# Editing an antibody against an Arm DNA-binding domain-containing protein

The target was an Arm DNA-binding domain-containing protein from Pseudomonadota: MAVLTDTKARHIKPDDKPLPHGGITGLTLHPSSVKGRGKWVFRYVSPVTQKRRNAGLGTYPEVSIAEAARTARIMCKMASESIAVWHSNRS

The starting antibody Fv, numbered sequentially along each chain, was: VH: EVQLVQSGAEVKKPGSSVKVSCKASGYISRMYTIHWVRQAPGQGLEWIGYIAPYNGDTKYAQKFQGRVTLTSDKSTSTAYMELSSLRSEDTAVYYCARGDLFDPILDVWGQGTTVTVSS VL: DIQMTQSPSSLSASVGDRVTITCRASEHIYEDLSWYQQKPGKVPKLLIYNADDLEEGVPSRFSGSGSGTDFTLTISSLQPEDVATYYCQHDDLENPTFGQGTRLEIK

A model of the two together, with the target as the first chain:
Amino acid sequence: MAVLTDTKARHIKPDDKPLPHGGITGLTLHPSSVKGRGKWVFRYVSPVTQKRRNAGLGTYPEVSIAEAARTARIMCKMASESIAVWHSNRS
Amino acid sequence: EVQLVQSGAEVKKPGSSVKVSCKASGYISRMYTIHWVRQAPGQGLEWIGYIAPYNGDTKYAQKFQGRVTLTSDKSTSTAYMELSSLRSEDTAVYYCARGDLFDPILDVWGQGTTVTVSS
Amino acid sequence: DIQMTQSPSSLSASVGDRVTITCRASEHIYEDLSWYQQKPGKVPKLLIYNADDLEEGVPSRFSGSGSGTDFTLTISSLQPEDVATYYCQHDDLENPTFGQGTRLEIK
Repeated sequence: MAVLTDTKARHIKPDDKPLPHGGITGLTLHPSSVKGRGKWVFRYVSPVTQKRRNAGLGTYPEVSIAEAARTARIMCKMASESIAVWHSNRS
Repeated sequence: EVQLVQSGAEVKKPGSSVKVSCKASGYISRMYTIHWVRQAPGQGLEWIGYIAPYNGDTKYAQKFQGRVTLTSDKSTSTAYMELSSLRSEDTAVYYCARGDLFDPILDVWGQGTTVTVSS
Repeated sequence: DIQMTQSPSSLSASVGDRVTITCRASEHIYEDLSWYQQKPGKVPKLLIYNADDLEEGVPSRFSGSGSGTDFTLTISSLQPEDVATYYCQHDDLENPTFGQGTRLEIK
């Protein structure tokens, strides 16, 4: 799947389907009521609660495609490290 | 079983400070957040702020900015809320609640701590 | 800040009735909404998250729906133990605000 481009992102319209990032599973750009703007949403399974969650990462274009991707990668790493640290620290 | 156990009721004079503790126990990921919510007598729920013990990050509701301080002690799994410059309208039950990793989904609640501010 | 407005402020219904409580957000909040139940003298309890996901252990007569600005909590067949105040909450860390609450009583 091709990674989302600024050309495609800035033409998002209120009635469009959410646009997947394409490079990060669970990261999508959700349209807002305003053309060319959207909300970054990262879907994950919480290691704290074991619930499927949607985390908001800010608004496009104020949060760029690259910034959203960076944040989502950090969140993925934190979730993985939380599970690993929790498991390894138990006696 | 995950539990949050709070410190006991407090009676305070106007202008003083109160510090409420919230001890987490059970099988808890290190990546949880602790949120503080209060409820004045006969009133609704009011969000105060959160702390993430794993990195110390905090966020406060604007109404409480400058008067509230949230801290934690990872070695005892205890979070603390300190509220200063108390007024009679701060009389409420103060709850701690466990939040999800990145969201304020509050799935475990402490028993509440009654703080009464009177002269 | 995003305001959460619940309707009605209070209601009375009979056992077995279908009960609907609404929550309106002042801005588009996608599906970032949770519902809580607080029985008299008890601490709040999570019922629903992500607008329509039922928390483990919550009876199936409870359901949530909605997206954007308009959200609904439904009790399909009211039971006596459902007497409580119900709160919606915008469950995003940017401004996690509660609605003012809806008090539900039995006729």

All structures and binding effects here were computed rather than measured, and may be mistaken.

## Design 1

H:Gly26 to Met came with L:Tyr30 to Gly (H: and L: mark the antibody's heavy and light chains; target residues have no prefix). The glycine had no steady partner, while the tyrosine lay against His30 and Lys39.

Introducing these swaps was predicted to lower binding, so the starting antibody remained the template, the best design so far. The variant could not be placed reliably on the target. Losing the tyrosine ring plausibly removed useful surface, though the methionine may also have mattered.

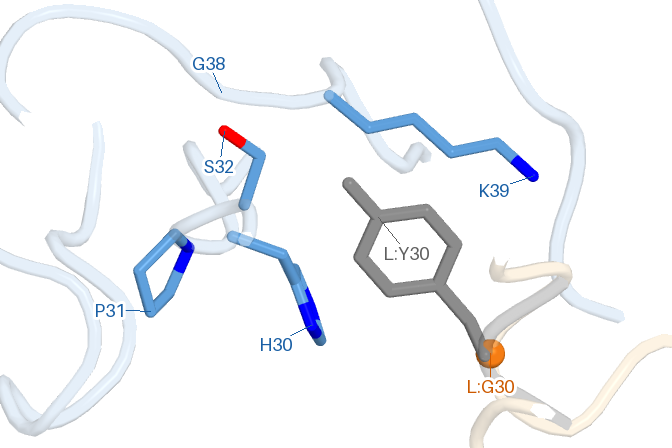
L:Tyr30 to Gly, overlaid on the template's pose, with the old side chain gray, the new residue orange and target residues including His30 and Lys39 blue. The close-ups each come from a single predicted structure, whose polar contacts are dashed; some don't hold up in repeat predictions, and the text doesn't count them.

## Design 2

Next came H:Ile28 to Phe and H:Asp100 to Glu. The isoleucine grazed Trp86; the aspartate hydrogen-bonded to Ser46 and Thr49 and formed a salt bridge with Arg53.

The pair probably left the antibody binding less tightly, by prediction, and was dropped. No dependable pose emerged. Glutamate's extra reach or phenylalanine's bulk could have disturbed the fit.

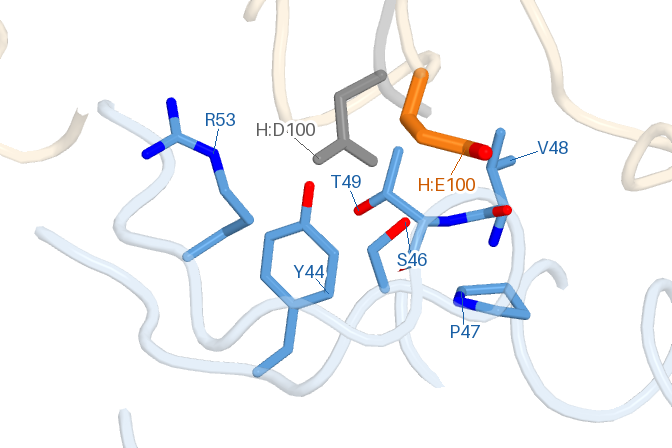
H:Asp100 to Glu, overlaid on the template's pose near Ser46, Thr49 and Arg53.

## Design 3

This design combined H:Tyr32 to Met with H:Asp103 to Asn. The tyrosine rested on Val48, and the aspartate was salt-bridged to Arg53.

The prediction flagged it as probably tighter, and it became the template. H:Met32 kept the Val48 contact, and H:Asn103 hydrogen-bonded to Tyr44. H:Asp100 also bonded to Tyr44, giving up its Thr49 bond and Arg53 salt bridge. A neutral amide may have suited the spot beside Tyr44 better than a charge, but neither swap was tested alone.

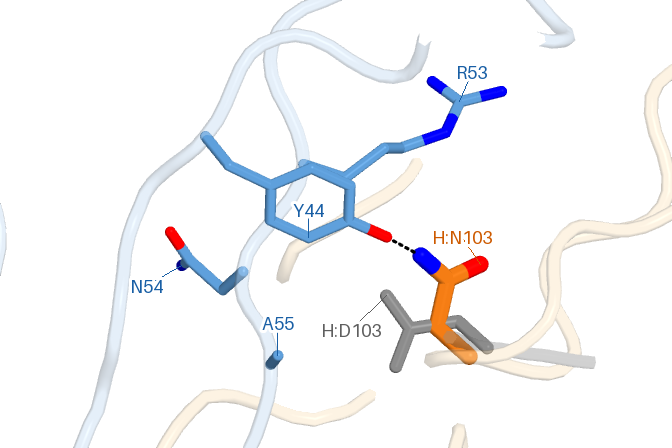
H:Asp103 to Asn, with Tyr44, Arg53 and Asn54.

## Design 4

H:Phe102 to His was paired with L:Tyr49 to Lys. The phenylalanine sat among Tyr44, Ala55, Met75 and Met78, and the framework tyrosine leaned on Arg53.

With these swaps, the modelled association seemed to deteriorate sharply, and the template stood. The pose was uncertain. Histidine was probably too polar for that greasy patch, and lysine may have been repelled by Arg53.

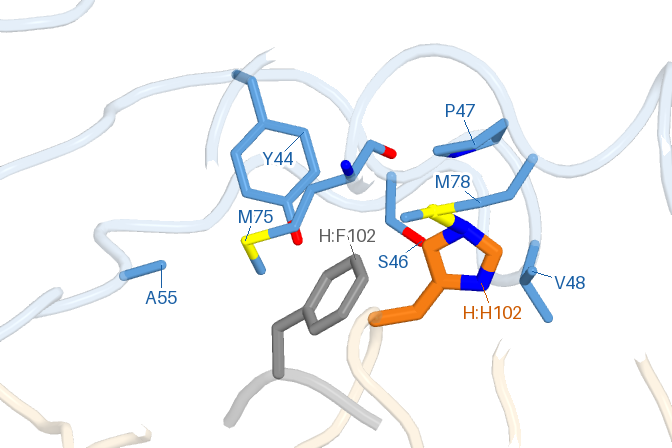
H:Phe102 to His, with Tyr44, Ala55, Met75 and Met78.

## Design 5

The swaps were H:Arg30 to Asn in CDR-H1, plus H:Ala52 to Arg and H:Asp57 to Asn in CDR-H2. H:Arg30 only brushed Glu81 and Ser82; the others had no lasting contact.

Introducing all three was predicted to raise binding, making this the new template. The pose shifted, and H:Asn30 settled against Ala84, Val85 and Trp86, with H:Ala24, H:Met32 and H:Ile34 also meeting that tryptophan. H:Arg52 just reached Met78, and H:Asn57 stayed unengaged. Covering the large Trp86 ring may explain the gain, whichever swap brought it about.

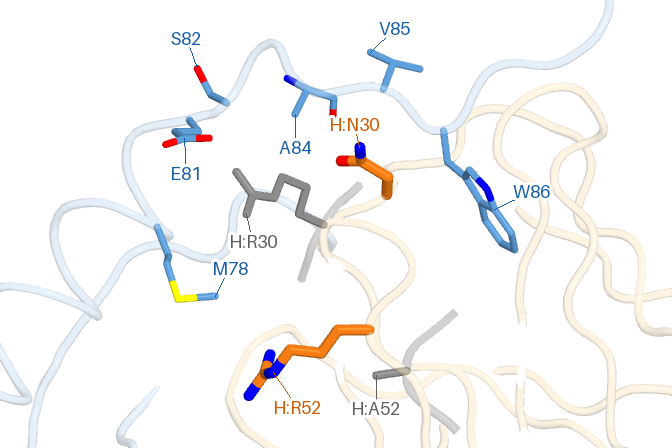
H:Arg30 to Asn and H:Ala52 to Arg, with Met78, Ala84, Val85 and Trp86.

## Design 6

H:Asn30 to Leu accompanied H:Pro53 to Val. The asparagine touched Ala84, Val85 and Trp86, and the proline also touched Trp86.

In the model, these swaps probably left the antibody binding more tightly, and both entered the template. H:Leu30 nestled against Ile83 and Val85, while H:Val53 had no steady partner. Backbone hydrogen bonds now joined H:Leu30 to Ile83, H:Ile28 to Val85 and H:Gly26 to His87, and H:Tyr27 met Trp86 as other residues released it. This pairing, like that of neighbouring beta strands, likely anchored CDR-H1 along the target's tail.

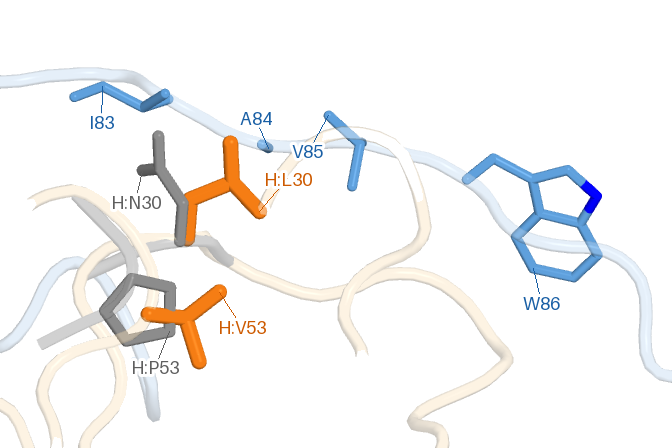
H:Asn30 to Leu and H:Pro53 to Val, with Ile83 through Trp86.

## Design 7

H:Ile28 to Val came with H:Arg98 to Leu. Besides its backbone bond, the isoleucine lay against Val85 and His87; the arginine touched Val48.

The prediction flagged this pair as probably much looser than the template, which stayed. In a shifted pose, H:Val28 touched Trp86 and His87 but lacked the Val85 bond, while H:Leu98 still reached Val48. Disturbed pairing with the tail was a plausible cause.

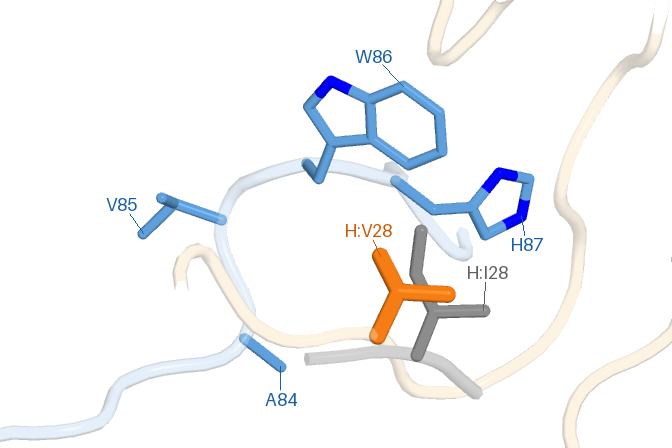
H:Ile28 to Val, with Val85, Trp86 and His87.

## Design 8

H:Asp100 to Ser and H:Leu101 to Phe changed neighbours in CDR-H3. In this template the aspartate again engaged Ser46, Thr49 and Arg53, and the leucine fitted among Tyr44, Pro47, Met78 and Ala79.

With both swaps, the computed association seemed to deteriorate badly, and neither was kept. No trustworthy pose resulted. Serine could not supply a salt bridge, and phenylalanine may have crowded the leucine's niche.

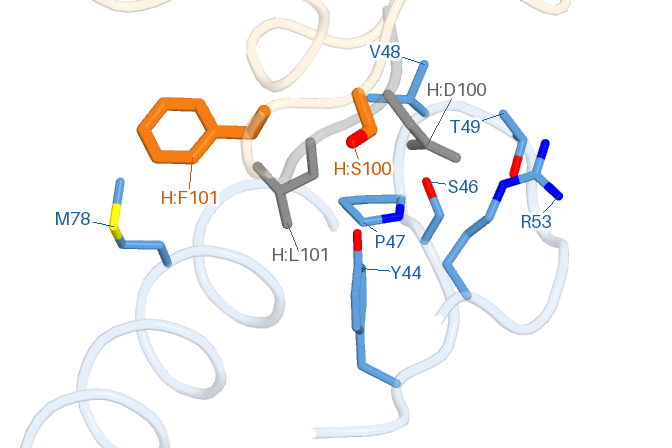
H:Leu101 to Phe and H:Asp100 to Ser, with Tyr44, Ser46, Arg53 and Met78.

## Design 9

Here H:Arg52 to Met joined H:Leu101 to Asp. Both old residues touched Met78, the leucine from within its hydrophobic niche.

Introducing them was expected to lower binding greatly, so the template was unchanged. Neither new residue held a contact, and H:Met31 lost Met78 too. Burying a carboxylate among nonpolar groups is costly, which probably contributed.

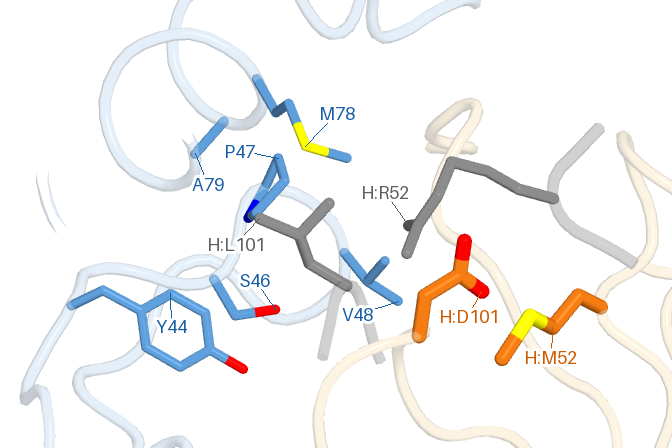
H:Leu101 to Asp and H:Arg52 to Met, with Tyr44, Pro47, Met78 and Ala79.

## Design 10

This design carried H:Leu30 to Val, H:Phe102 to Leu and L:Tyr30 to Ser. The leucine paired with Ile83, the phenylalanine covered the patch around Met75 and Met78, and the tyrosine touched Ser32 and bonded to the Lys39 backbone.

By prediction, the trio probably left binding far weaker, and it was discarded. H:Val30 bonded to Ala84 and H:Ile28 to Trp86, so the pairing had slipped by a residue. H:Leu102 no longer reached Met78, and L:Ser30 merely skimmed His30 and Lys39. Any of these smaller side chains could have contributed.

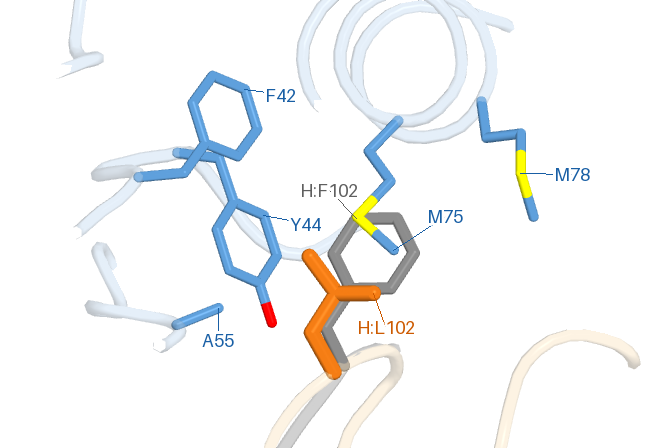
H:Phe102 to Leu, with Tyr44, Ala55, Met75 and Met78.

## Design 11

H:Tyr27 to Phe, H:Arg52 to Lys and H:Leu101 to Tyr came together. The tyrosine lay on Ala84 and Trp86, while the arginine and leucine shared Met78.

The model flagged the set as probably far looser than the template, which remained. The antibody shifted, and CDR-H1 lost its backbone bonds to the tail. H:Phe27 only grazed Pro47 and Gln50, H:Lys52 had no steady partner, and H:Tyr101 kept just Met78, perhaps being too large for the niche.

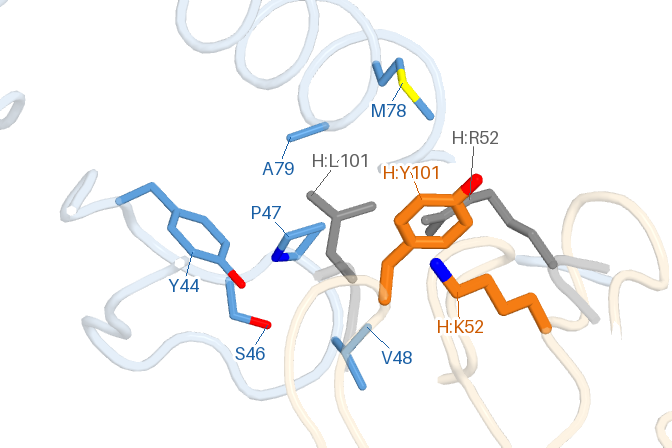
H:Leu101 to Tyr and H:Arg52 to Lys, with Tyr44, Pro47, Met78 and Ala79.

## Design 12

H:Met32 to Tyr restored a starting residue, alongside H:Asp100 to Glu. The methionine touched Val48; the aspartate held Ser46, Thr49 and Arg53.

With these swaps, the predicted association seemed to deteriorate steeply, and both were dropped. Each new residue kept its predecessor's partners, so local contacts did not explain the result. Farther off, H:Gly26 and H:Tyr27 lost their hold on the tail.

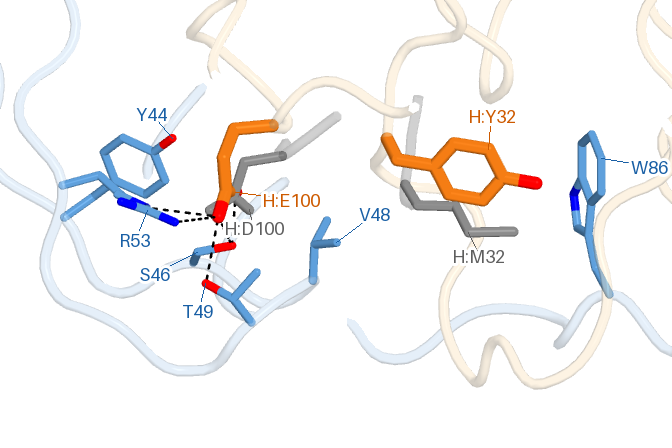
H:Asp100 to Glu and H:Met32 to Tyr, with Ser46, Val48, Thr49 and Arg53.

## Design 13

H:Gly26 to His and H:Leu30 to Phe changed residues whose backbones bonded to His87 and Ile83, respectively.

Introducing these rings was predicted to lower binding severely, leaving the template in place. The pose moved, neither residue kept a steady contact, and the bond between H:Ile28 and Val85 vanished. The added bulk may have kept the backbones apart.

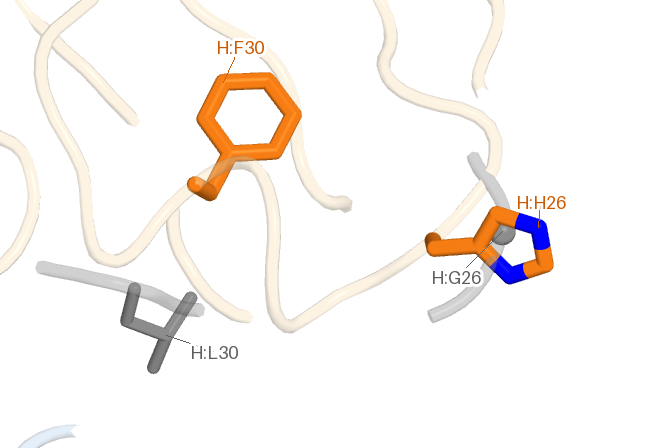
H:Leu30 to Phe and H:Gly26 to His, with the template overlaid on the new pose and no target residue near enough to draw.

## Design 14

H:Asp100 to Ser, H:Leu101 to Met and H:Phe102 to Ser rewrote the middle of CDR-H3. The aspartate held Ser46, Thr49 and Arg53, while its neighbours spanned Tyr44 and the Met78 helix.

These swaps probably left the antibody binding far less tightly, according to the model, and were not kept. Its placement was unreliable. Removing both a charge and an aromatic ring likely stripped away much of the loop's grip.

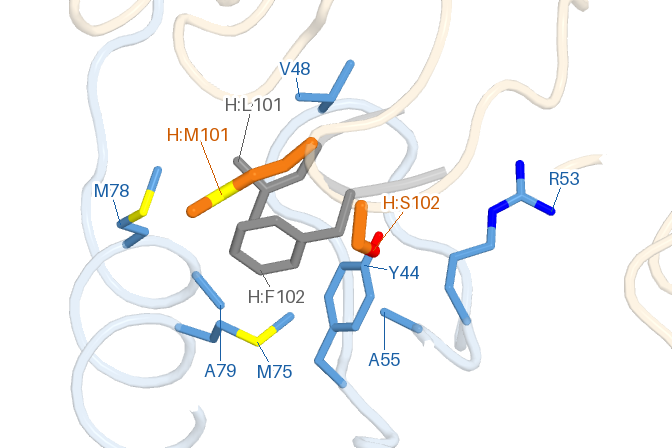
H:Leu101 to Met and H:Phe102 to Ser, overlaid on the template's pose near Tyr44, Met75 and Met78.

## Design 15

The swaps were H:Leu30 to Trp, H:Met32 to Leu and L:Glu55 to Trp. The leucine touched Ile83 and Val85, the methionine touched Val48, and the glutamate formed a salt bridge with Lys51.

The prediction flagged this design as probably much looser, and the template stood. No convincing pose was found. H:Trp30 may have been too bulky for the tail, and L:Trp55 offered Lys51 no opposite charge.

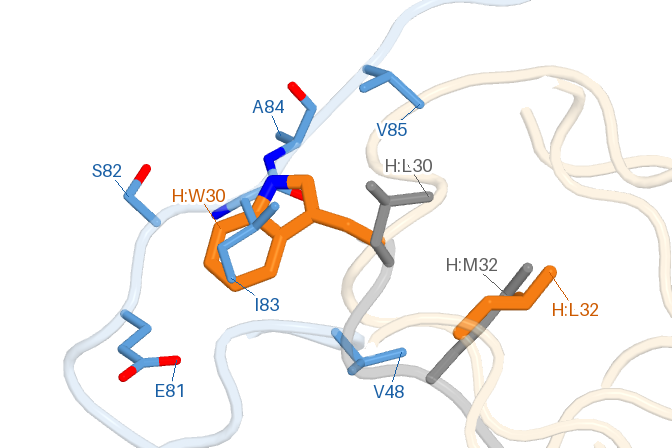
H:Leu30 to Trp and H:Met32 to Leu, overlaid on the template's pose near Val48, Ile83 and Val85.

## Design 16

H:Gly26 to Ser was paired with H:Leu101 to Met. The glycine bonded to the His87 backbone, and the leucine touched Tyr44, Pro47, Met78 and Ala79.

With this pair, the modelled association seemed to deteriorate greatly, and it was set aside. H:Met101 kept all those partners except Tyr44, but H:Ser26 disengaged, and H:Ile28 and H:Leu30 lost their backbone bonds. The pairing may have needed a backbone shape that glycine adopts most easily.

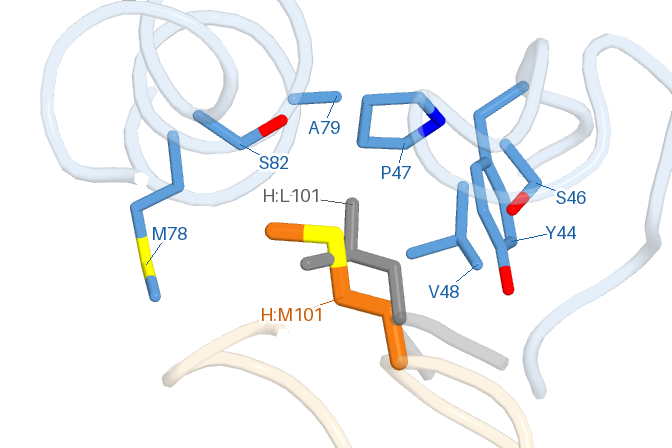
H:Leu101 to Met, with Tyr44, Pro47, Met78 and Ala79.

## Design 17

H:Leu30 to Ile came with H:Asn57 to Asp. The leucine bonded to Ile83 and touched Val85; the asparagine had no steady contact.

Introducing these swaps was predicted to lower binding sharply, and the template held. H:Asp57 stayed unengaged, while H:Ile30 bonded to Ala84 and the backbone bonds at H:Gly26 and H:Ile28 disappeared. Valine had also moved to Ala84, suggesting that branching next to the backbone disfavoured the template's alignment.

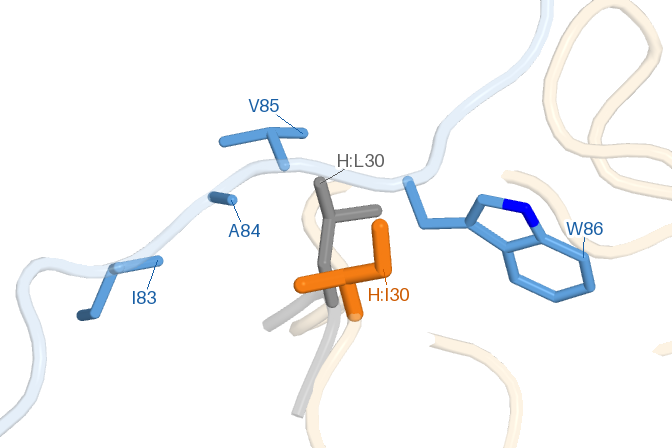
H:Leu30 to Ile, with Ile83 through Trp86.

## What the target wanted

The best overall was design 6, predicted to bind far better than the start. It carried H:Arg30 to Leu, H:Tyr32 to Met, H:Ala52 to Arg, H:Pro53 to Val, H:Asp57 to Asn and H:Asp103 to Asn.

Its sequence was: VH: EVQLVQSGAEVKKPGSSVKVSCKASGYISLMMTIHWVRQAPGQGLEWIGYIRVYNGNTKYAQKFQGRVTLTSDKSTSTAYMELSSLRSEDTAVYYCARGDLFNPILDVWGQGTTVTVSS VL: DIQMTQSPSSLSASVGDRVTITCRASEHIYEDLSWYQQKPGKVPKLLIYNADDLEEGVPSRFSGSGSGTDFTLTISSLQPEDVATYYCQHDDLENPTFGQGTRLEIK

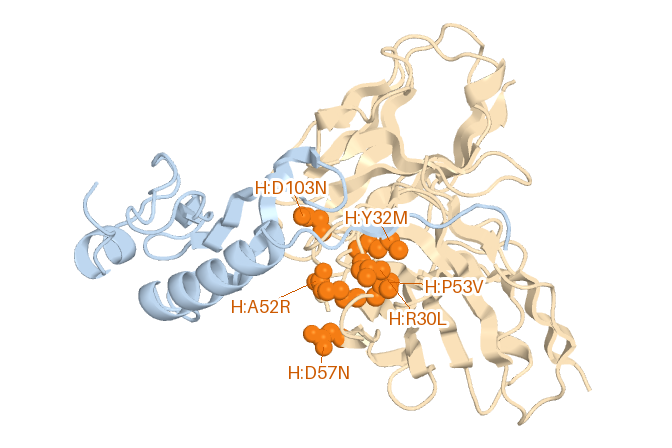
The final complex, with the target pale blue, the antibody pale orange and side chains that differ from the start as orange spheres.

The predictions favoured a CDR-H1 paired backbone to backbone with Ile83, Val85 and His87. That arrangement went with flexible H:Gly26, aromatic H:Tyr27 against Trp86, and hydrophobic H:Ile28 and H:Leu30, with H:Met32 nearby on Val48.

In CDR-H3, they favoured a short acid, H:Asp100, facing Ser46, Thr49 and Arg53, then aliphatic H:Leu101 and aromatic H:Phe102 between Tyr44 and the Met78 helix, and a neutral amide, H:Asn103, bonding to Tyr44 and Asn54. The light chain met the target's lysines, with L:Tyr30 and L:Asp32 at Lys39 and L:Glu55 at Lys51.

Since swaps always came in groups, these preferences remained inferences. The predictions argued against replacing H:Gly26, putting aromatic or beta-branched residues in place of H:Leu30, lengthening or neutralising H:Asp100, changing the shape or charge of H:Leu101, and making H:Phe102 smaller or more polar.